# How mutations change the predicted binding of a minibinder to the DUF6362 domain-containing protein

The target is a DUF6362 domain-containing protein from the *Bathymodiolus platifrons* methanotrophic gill symbiont.

Target sequence: MSWTEKMVAERFEACVKTLRKLPAVRMGGYVSAWPDIVYTPKEINRQEPKPIRFTALPDEITRMEETLTWIHWVNEAERHLIWLRAYRVPWRVVARKTGVPRTSAQRYWEEALRKIARCLEAERNAA

Starting binder: MEFEEMFFLHFLRFYFRRSKENSPKIREIVREGYRDFTEAPGEDPDEVLLRFLKRLREAKKEEQ

This is the structural model for those sequences.
């Protein structure tokens, strides 16, 4: 089965879905919290995570690890578009955040997904 | 906040919470990844993440 732009986009969306199943990380304190996270679980428990109906499965983590390696095939601007759309940010907002007109942002996003799909096909065929 | 930085922090937390299930090599990689993330000012978070994932994959292959 050949990789398509749609399949690539869906894998990045799956990364976001898997991330939401993980416990929240307090961004402002992550550096100072490292020993506490590893050695003091009570500080982690003081965070108020969303109620979690689903826990990330090991296979979901593995798929996320794999998908994240694909970002080396695209540049920083392309990665930003991919992630905004993986979070399902509306194109109107994507255009505002990036300073790129909506139709151009959509085209660049599609081209970035196509680059990834072509690289995945090249790796599969080189075996 | 960059998206790759968020994924990296969650990976570190995932592996720390399972540290007794991790091999010594995996625990070392996780500690180095945290150090690289916290002590490498100005380094692109995407590059830190990619380096971590590469090391992790290599270690997992060696353990199989």
């Amino acid at each position: 089965m050949s990789w398509t732009e749609k399949m690539v986009a869906e894998r990045f969306e799956a990364c976001v879905k898997t991330l939401r199943k993980l416990p929240a990380v307090r961004m402002g304190g992550y550096v100072s919290a490292w020993p506490d996270i590893v050695y003091t679980p009570k500080e982690i428990n003081r965070q108020e995570p969303k109620p979690i109906r689903f826990t990330a499965l090991p296979d979901e983590i593995t798929r996320m690890e794999e998908t994240l390696t694909w970002i080396h095939w695209v540049n920083e601007a392309e990665r930003h578009l991919i992630w905004l759309r993986a979070y399902r940010v509306p194109w109107r907002v994507v255009a505002r955040k990036t300073g790129v007109p909506r139709t151009s942002a959509q085209r660049y996003w599609e081209e970035a997904l196509r680059k990834i799909a072509r690289c995945l096909e090249a790796e599969r065929n080189a075996a | 906040m960059e998206f790759e930085e968020m994924f990296f922090l969650h990976f570190l937390r995932f592996y720390f919470r399972r540290s007794k299930e991790n091999s010594p090599k995996i625990r070392e990689i996780v500690r180095e990844g945290y150090r690289d993330f916290t002590e490498a000012p100005g380094e692109d978070p995407d590059e830190v993440l990619l380096r971590f994932l590469k090391r992790l994959r290599e270690a997992k292959k060696e353990e199989q």

Every structure and every binding effect described here was computed; none of it was measured in a lab.

## 1. L49V

The first mutation trimmed a leucine to valine on helix 3 of the binder. Leu49 had no steady contact with the target.

Here's what L49V did to this binder: it lowered the predicted affinity. Leu49 stayed in the current lead. The model couldn't place Val49 reliably, so the contacts don't explain the loss.

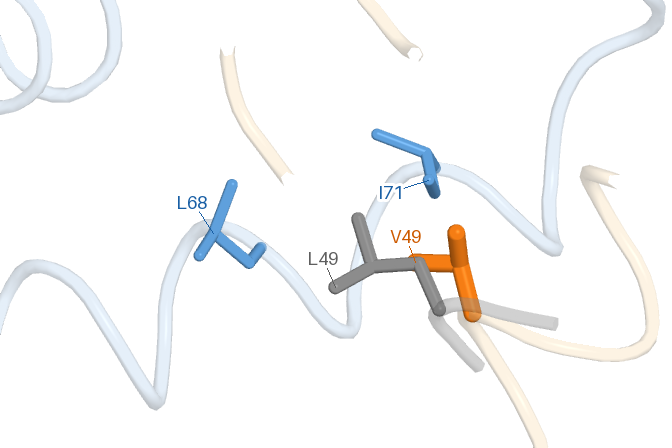
Close-up of L49V, with the old side chain in gray, the new one in orange, and the target's Leu68 and Ile71 in blue. The close-ups each come from a single predicted structure, whose polar contacts are dashed; the description keeps to bonds found in a majority of the models.

## 2. Y15H

Tyr15 is on helix 1 of the binder, where its side chain hydrogen-bonded to the target's Glu65. This mutation put a histidine there.

Y15H left the binder's predicted hold on the target looser than the current lead's, so Tyr15 was kept. His15 had no dependable modelled position. Losing the tyrosine's hydrogen bond may have contributed, but the contacts can't confirm it.

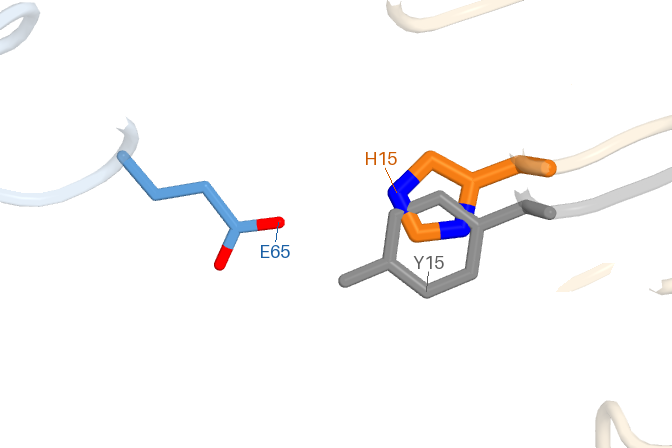
Close-up of Y15H beside the target's Glu65.

## 3. D46V

Asp46, on helix 3 of the binder, packed against the target's Arg79 and formed a salt bridge with it. The mutation replaced that charged residue with a small, greasy valine.

Judged against the current lead, the D46V variant's predicted hold on the target was far firmer, and Val46 was carried forward. It gave up the salt bridge and packed on the target's Ile71 instead. Two contacts elsewhere also disappeared: Met1 with the target's Met27, and Tyr34 with the backbone of its Val31. The likely gain is that a nonpolar side chain suits nonpolar Ile71 better than a charged one does.

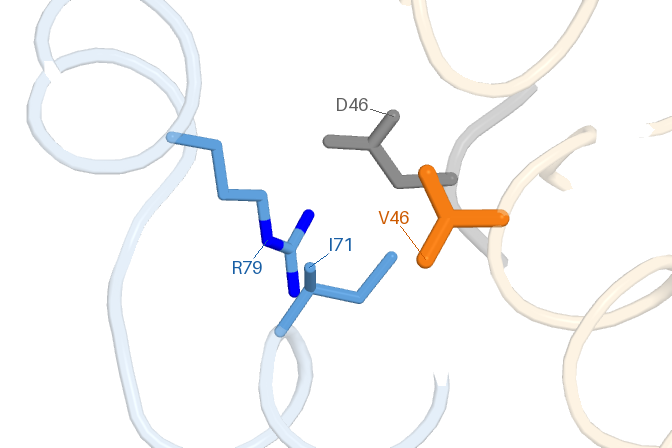
Close-up of D46V with the target's Ile71 and Arg79.

## 4. R13E

Arg13, on helix 1 of the binder, packed on the target's Pro23, and its side chain hydrogen-bonded to the backbone of Ala24. R13E reversed the charge at this position.

With R13E present, the binder's hold on the target was predicted to tighten, and Glu13 joined the current lead. It still packed on Pro23 but lost the hydrogen bond. On helix 3, Val46 now also touched the target's Arg79, and Leu49 touched its Leu68. One plausible reason is charge: the target's Arg26 is in this region, and a negative residue should suit it better than a second arginine.

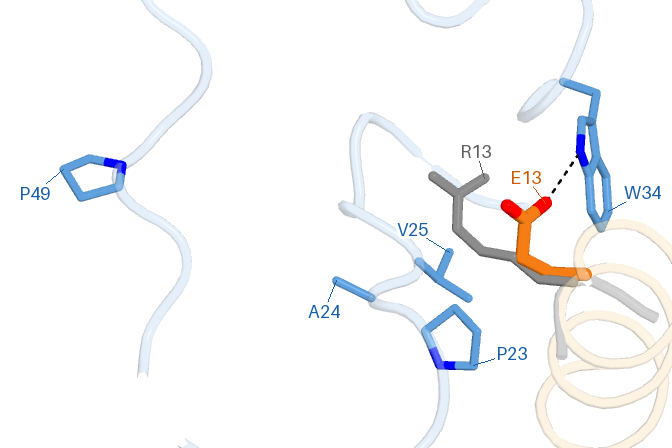
Close-up of R13E with the target's Pro23, Ala24, Val25, Trp34 and Pro49.

## 5. L50D

Leu50, on helix 3 of the binder, packed on the target's Thr69 and His72. The mutation swapped it for a shorter, negatively charged aspartate.

Binding affinity following L50D turned out far lower in the predictions, so Leu50 stayed. Asp50 only grazed Thr69 and His72, and a new contact between the binder's His10 and the target's Leu22 didn't make up for it. The probable problem is a charge placed where a greasy side chain had been packing.

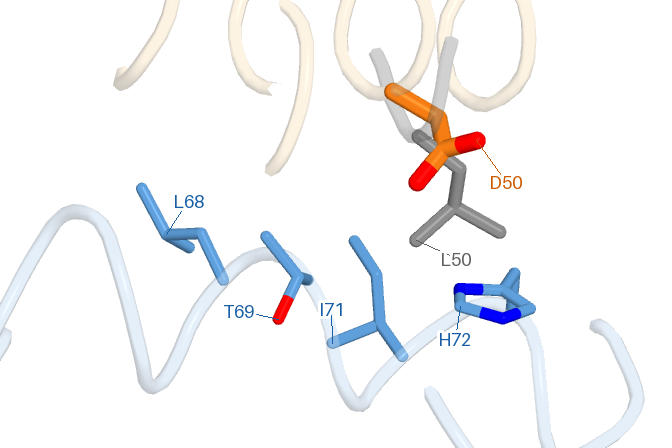
Close-up of L50D with the target's Leu68, Thr69, Ile71 and His72.

## 6. Y15R

This round went back to Tyr15 and its hydrogen bond to the target's Glu65, this time substituting arginine, which carries a positive charge.

Here's what Y15R did to this binder: it lowered the predicted affinity by a large margin, and Tyr15 was kept. Arg15 did form a salt bridge with Glu65, but the whole binder shifted. Met6 lost the target's Tyr87, Val46 lost Arg79 and Leu49 lost Leu68, while His10 picked up Leu22. The new charge pair probably didn't pay for the packing lost elsewhere.

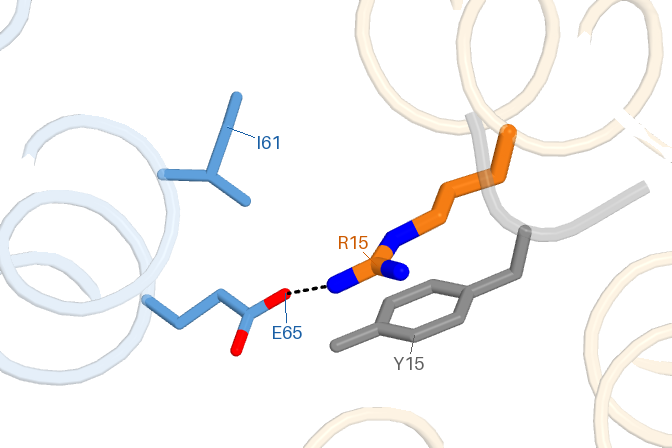
Close-up of Y15R with the target's Ile61 and Glu65.

## 7. L53M

Leu53, on helix 3 of the binder, packed on the target's Glu65, Leu68 and Thr69. Methionine is also nonpolar, but longer and more flexible.

L53M left the binder's predicted hold on the target looser than the current lead's, and Leu53 stayed. Met53 kept Glu65 and Leu68 but lost Thr69. Two binder arginines gained contacts, Arg17 with the target's Ile52 and Arg57 with its Glu66. The likeliest reading is that the compact leucine suits this spot better.

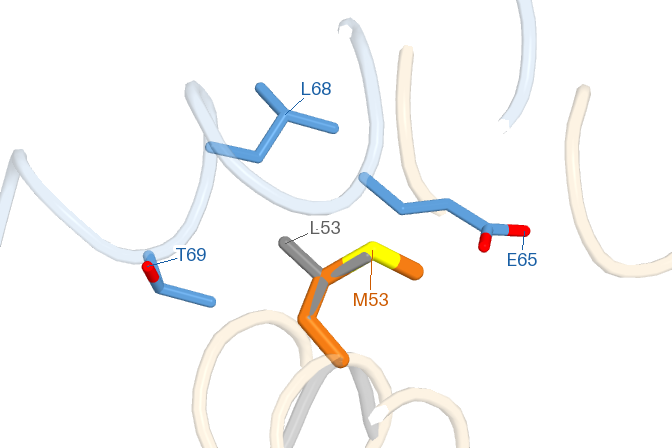
Close-up of L53M, with the old binder laid onto the new pose, near the target's Glu65, Leu68 and Thr69.

## 8. F7L

Phe7, on helix 1 of the binder, packed on five target residues: Cys15, Leu19, Met64, Leu68 and Trp83. F7L kept the position greasy but removed the aromatic ring.

Judged against the current lead, the F7L variant's predicted hold on the target was far looser, so Phe7 was kept. Leu7 reached only Leu19 and Trp83. Phe3, Met6 and Leu49 each lost a contact too, while Glu13 gained a salt bridge with the target's Arg26. In this version of the binder, the smaller side chain probably left too much of the surface uncovered.

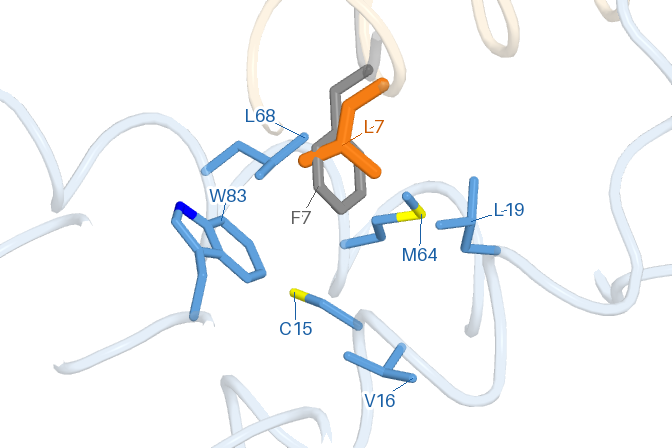
Close-up of F7L with the target's Cys15, Val16, Leu19, Met64, Leu68 and Trp83.

## 9. M6F, F7Y, H10W and L12F

Four mutations landed together on helix 1 of the binder. Met6 had packed on the target's Leu19 and Tyr87, Phe7 on its five-residue patch, and His10 on Leu19 and Val25. Leu12 had only brushed Trp34.

With all four present, the binder's hold on the target was predicted to loosen greatly, and none was kept. Phe6 moved to the target's Tyr30 and Trp34, Tyr7 lost Cys15, Trp10 added Leu22, and Phe12 touched nothing steadily. The binder shifted, and Phe14 and Arg17 both lost Pro23. The added aromatic bulk may have forced that shift, but no single mutation can be blamed.

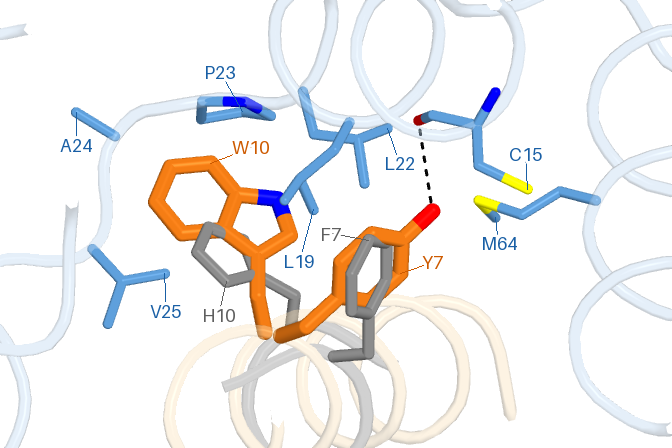
Close-up of F7Y and H10W with the target's Cys15, Leu19, Leu22, Pro23, Ala24, Val25 and Met64.

## 10. F3M, F7M, F11Y and E13R

This was another helix 1 set. Phe3 had packed on the target's Trp83, Leu84 and Tyr87, Phe7 on its usual five residues, Phe11 on Met64, Glu65 and Leu68, and Glu13 on Pro23.

Binding affinity following this set turned out far lower in the predictions, and the current lead stood. Met3 lost Tyr87, and Met7 kept only Leu19 and Trp83 while adding Trp34. Tyr11 held its packing and gained a hydrogen bond to Glu65, and Arg13 moved to Val25 and Met27. The binder shifted as well. Losing two aromatic rings is a reasonable suspect, but the four effects can't be separated.

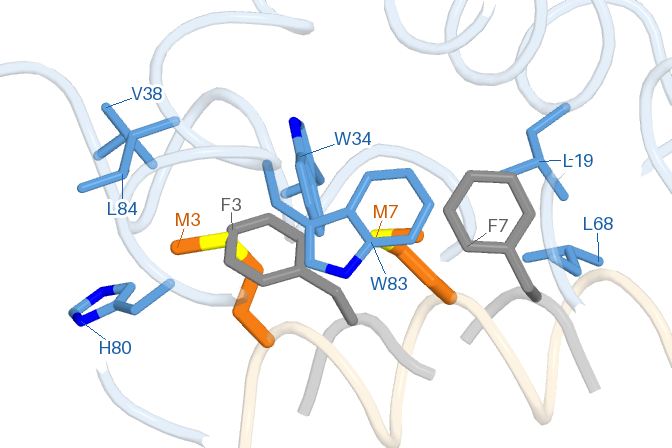
Close-up of F3M and F7M with the target's Leu19, Trp34, Val38, Leu68, His80, Trp83 and Leu84.

## 11. L12M

Leu12, on helix 1 of the binder, only brushed the target's Trp34. This mutation tested methionine there on its own.

Here's what L12M did to this binder: it lowered the predicted affinity by a large margin, so Leu12 stayed. Met12 had no steady target contact, yet the binder shifted. Glu4 exchanged the target's Ile71 for packing on Arg79 and Trp83, Met6 lost Tyr87, and Arg17 lost Pro23. Leu12 may matter more to the binder's own packing than to the target, though the contacts don't show this directly.

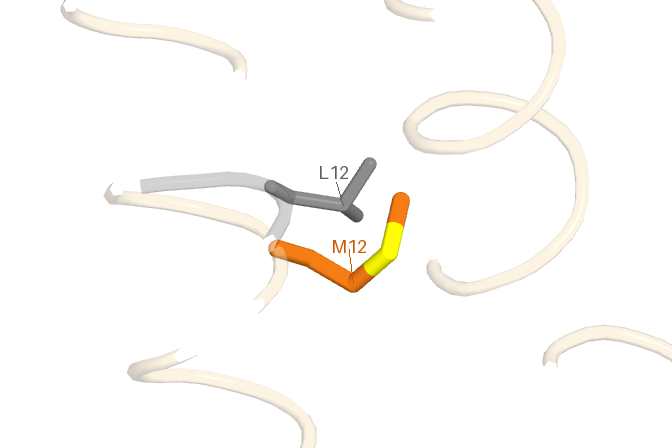
Close-up of L12M, with the old binder laid onto the new pose and no target residue close enough to be drawn.

## 12. R57L

Arg57, on helix 3 of the binder, had no steady target contact in the current lead. The mutation replaced its long, charged side chain with leucine.

R57L left the binder's predicted hold on the target tighter than the current lead's, and Leu57 was carried forward. It packed on the target's Glu65 and Glu66. Nearby, Leu56 also reached Glu65, and Lys60 hydrogen-bonded to Thr62. Glu13 added Val25, while Val46 lost Arg79 and Leu49 lost Leu68. Leucine can pack against the carbon portions of glutamate side chains, which probably helped.

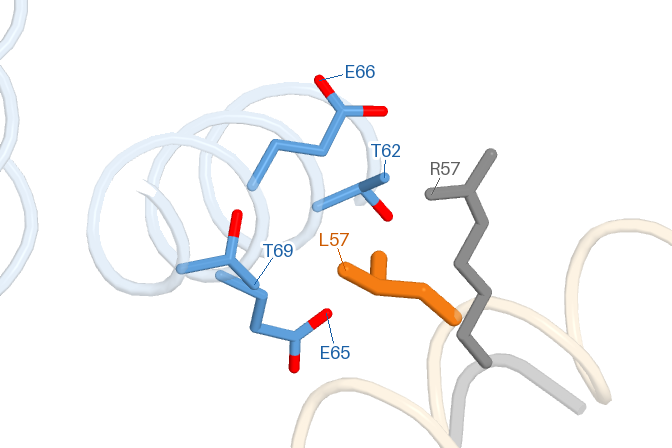
Close-up of R57L with the target's Thr62, Glu65, Glu66 and Thr69.

## 13. M1P, H10K, F11L and L50V

These four mutations were spread along the binder. Met1, in the loop before helix 1, had no steady contact. His10 packed on the target's Leu19 and Val25, and its side chain hydrogen-bonded to the backbone of Pro23. Phe11 packed on Met64, Glu65 and Leu68, and Leu50 on Thr69, Ile71 and His72.

Judged against the current lead, this variant's predicted hold on the target was firmer, and all four mutations were carried forward. Lys10 kept His10's contacts and added Leu22. Leu11 lost Leu68, Val50 lost Ile71, and Pro1 only grazed Glu76. Val46 regained Arg79, while Leu56 lost Glu65. Lysine's long side chain may explain its extra packing, but the gain belongs to the set, not to any one member.

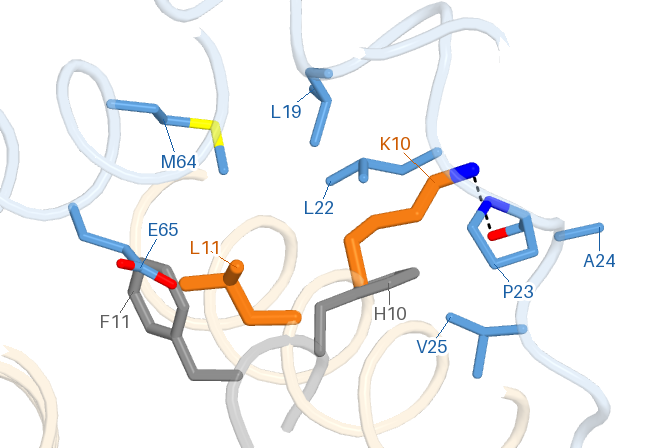
Close-up of H10K and F11L with the target's Leu19, Leu22, Pro23, Ala24, Val25, Met64 and Glu65.

## 14. E4Y, F14M, R31F and V50M

Glu4, on helix 1 of the binder, packed on the target's Ile71 and hydrogen-bonded to Trp83, but sat near the like-charged Glu76. Phe14, also on helix 1, packed on Leu22, Pro23 and Ile61. Arg31, on helix 2, had no steady contact, and Val50 packed on Thr69 and His72.

With these four present, the binder's hold on the target was predicted to loosen, and none was kept. That happened even though Tyr4 kept its hydrogen bond and added packing on Trp83, Met14 kept all three contacts, and Met50 recovered Ile71. Phe31 only grazed Pro35 and Tyr39. Elsewhere, Met6 lost Leu19 and Val46 lost Ile71. The local contacts don't explain the result or single out a culprit.

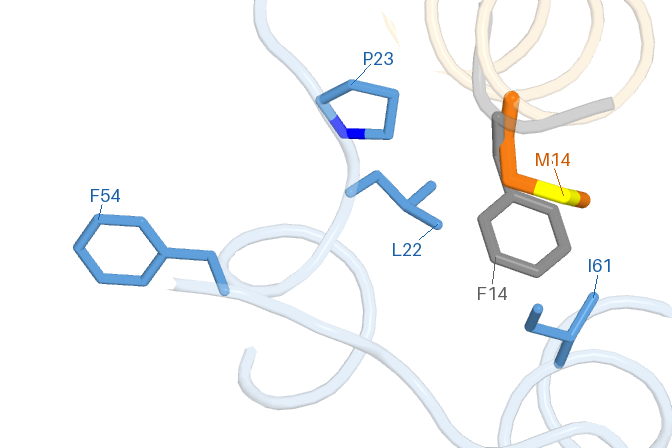
Close-up of F14M with the target's Leu22, Pro23, Phe54 and Ile61.

## 15. R17V

Arg17, on helix 1 of the binder, packed on the target's Pro23, and its side chain hydrogen-bonded to the backbone of Ala24. It also sat near Arg26, which has the same charge. Valine removed all of that.

Binding affinity following R17V turned out about the same in the predictions, and the current lead kept Arg17. Val17 had no steady target contact. Leu56 gained Glu65, while Phe3 lost Leu84. Relief from the like charge may have offset the lost contacts.

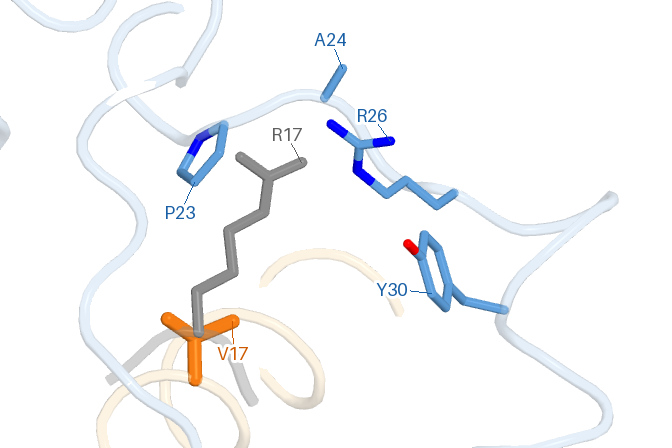
Close-up of R17V with the target's Pro23, Ala24, Arg26 and Tyr30.

## 16. F7V

This round returned to Phe7 and its packing on the target's Cys15, Leu19, Met64, Leu68 and Trp83, now with valine, a much smaller side chain.

Here's what F7V did to this binder: it left the predicted affinity about the same, and the current lead kept Phe7. Val7 held only Leu19 and Leu68. Around it, Phe3 gained Trp34 but lost Leu84, Met6 exchanged Leu19 for Tyr30, Leu11 lost Glu65, and Glu2's backbone hydrogen-bonded to Tyr30. Those new contacts may have compensated. The contacts don't settle why valine fared better here than leucine did in an earlier version of the binder.

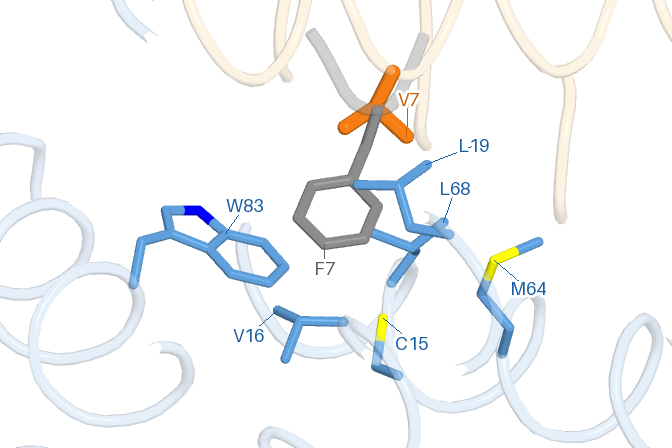
Close-up of F7V with the target's Cys15, Val16, Leu19, Met64, Leu68 and Trp83.

## The best design

The best design overall was the lead that came out of round 13, carrying D46V, R13E, R57L, M1P, H10K, F11L and L50V. Its binding was predicted to be far better than the starting binder's.

Final binder: PEFEEMFFLKLLEFYFRRSKENSPKIREIVREGYRDFTEAPGEDPVEVLVRFLKRLLEAKKEEQ

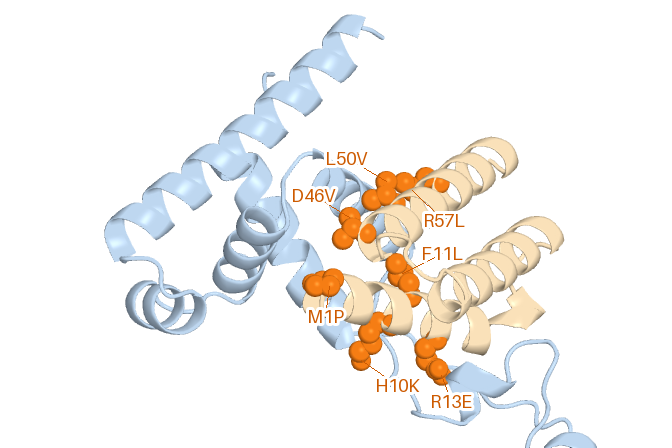
The whole final complex, with the target in pale blue, the binder in pale orange, and the side chains that differ from the start as orange spheres.

## What this target wants from a binder

The predictions favor a greasy helix 3. Position 46 did far better with valine than with aspartate, and position 57 did better with leucine than with arginine. Position 53 preferred leucine to methionine. Position 50 needs a nonpolar residue: aspartate was strongly disfavored, while valine was accepted as part of a favorable set.

On helix 1, Phe3 and Phe7 cover a largely nonpolar patch that includes the target's Trp83. Phe7 is a sensible default, not a strict requirement, since leucine was much worse in one version and valine about equal in another. Position 11 accepted leucine within a favorable set.

Near the target's Pro23 to Arg26, the predictions favor glutamate at position 13. Lysine at position 10 came through in a favorable combination, so its own contribution is uncertain. Position 17 can be arginine or valine with little predicted difference.

Keep Tyr15, which hydrogen-bonds to the target's Glu65; histidine and arginine both fared worse, even though arginine made a salt bridge. Keep Leu12 and Leu49 too, despite their sparse target contacts.

What to avoid is a negative charge at position 46 or 50, trading packing for a single new charge pair, and adding several bulky aromatics to helix 1 at once, though that last warning rests on one combined set.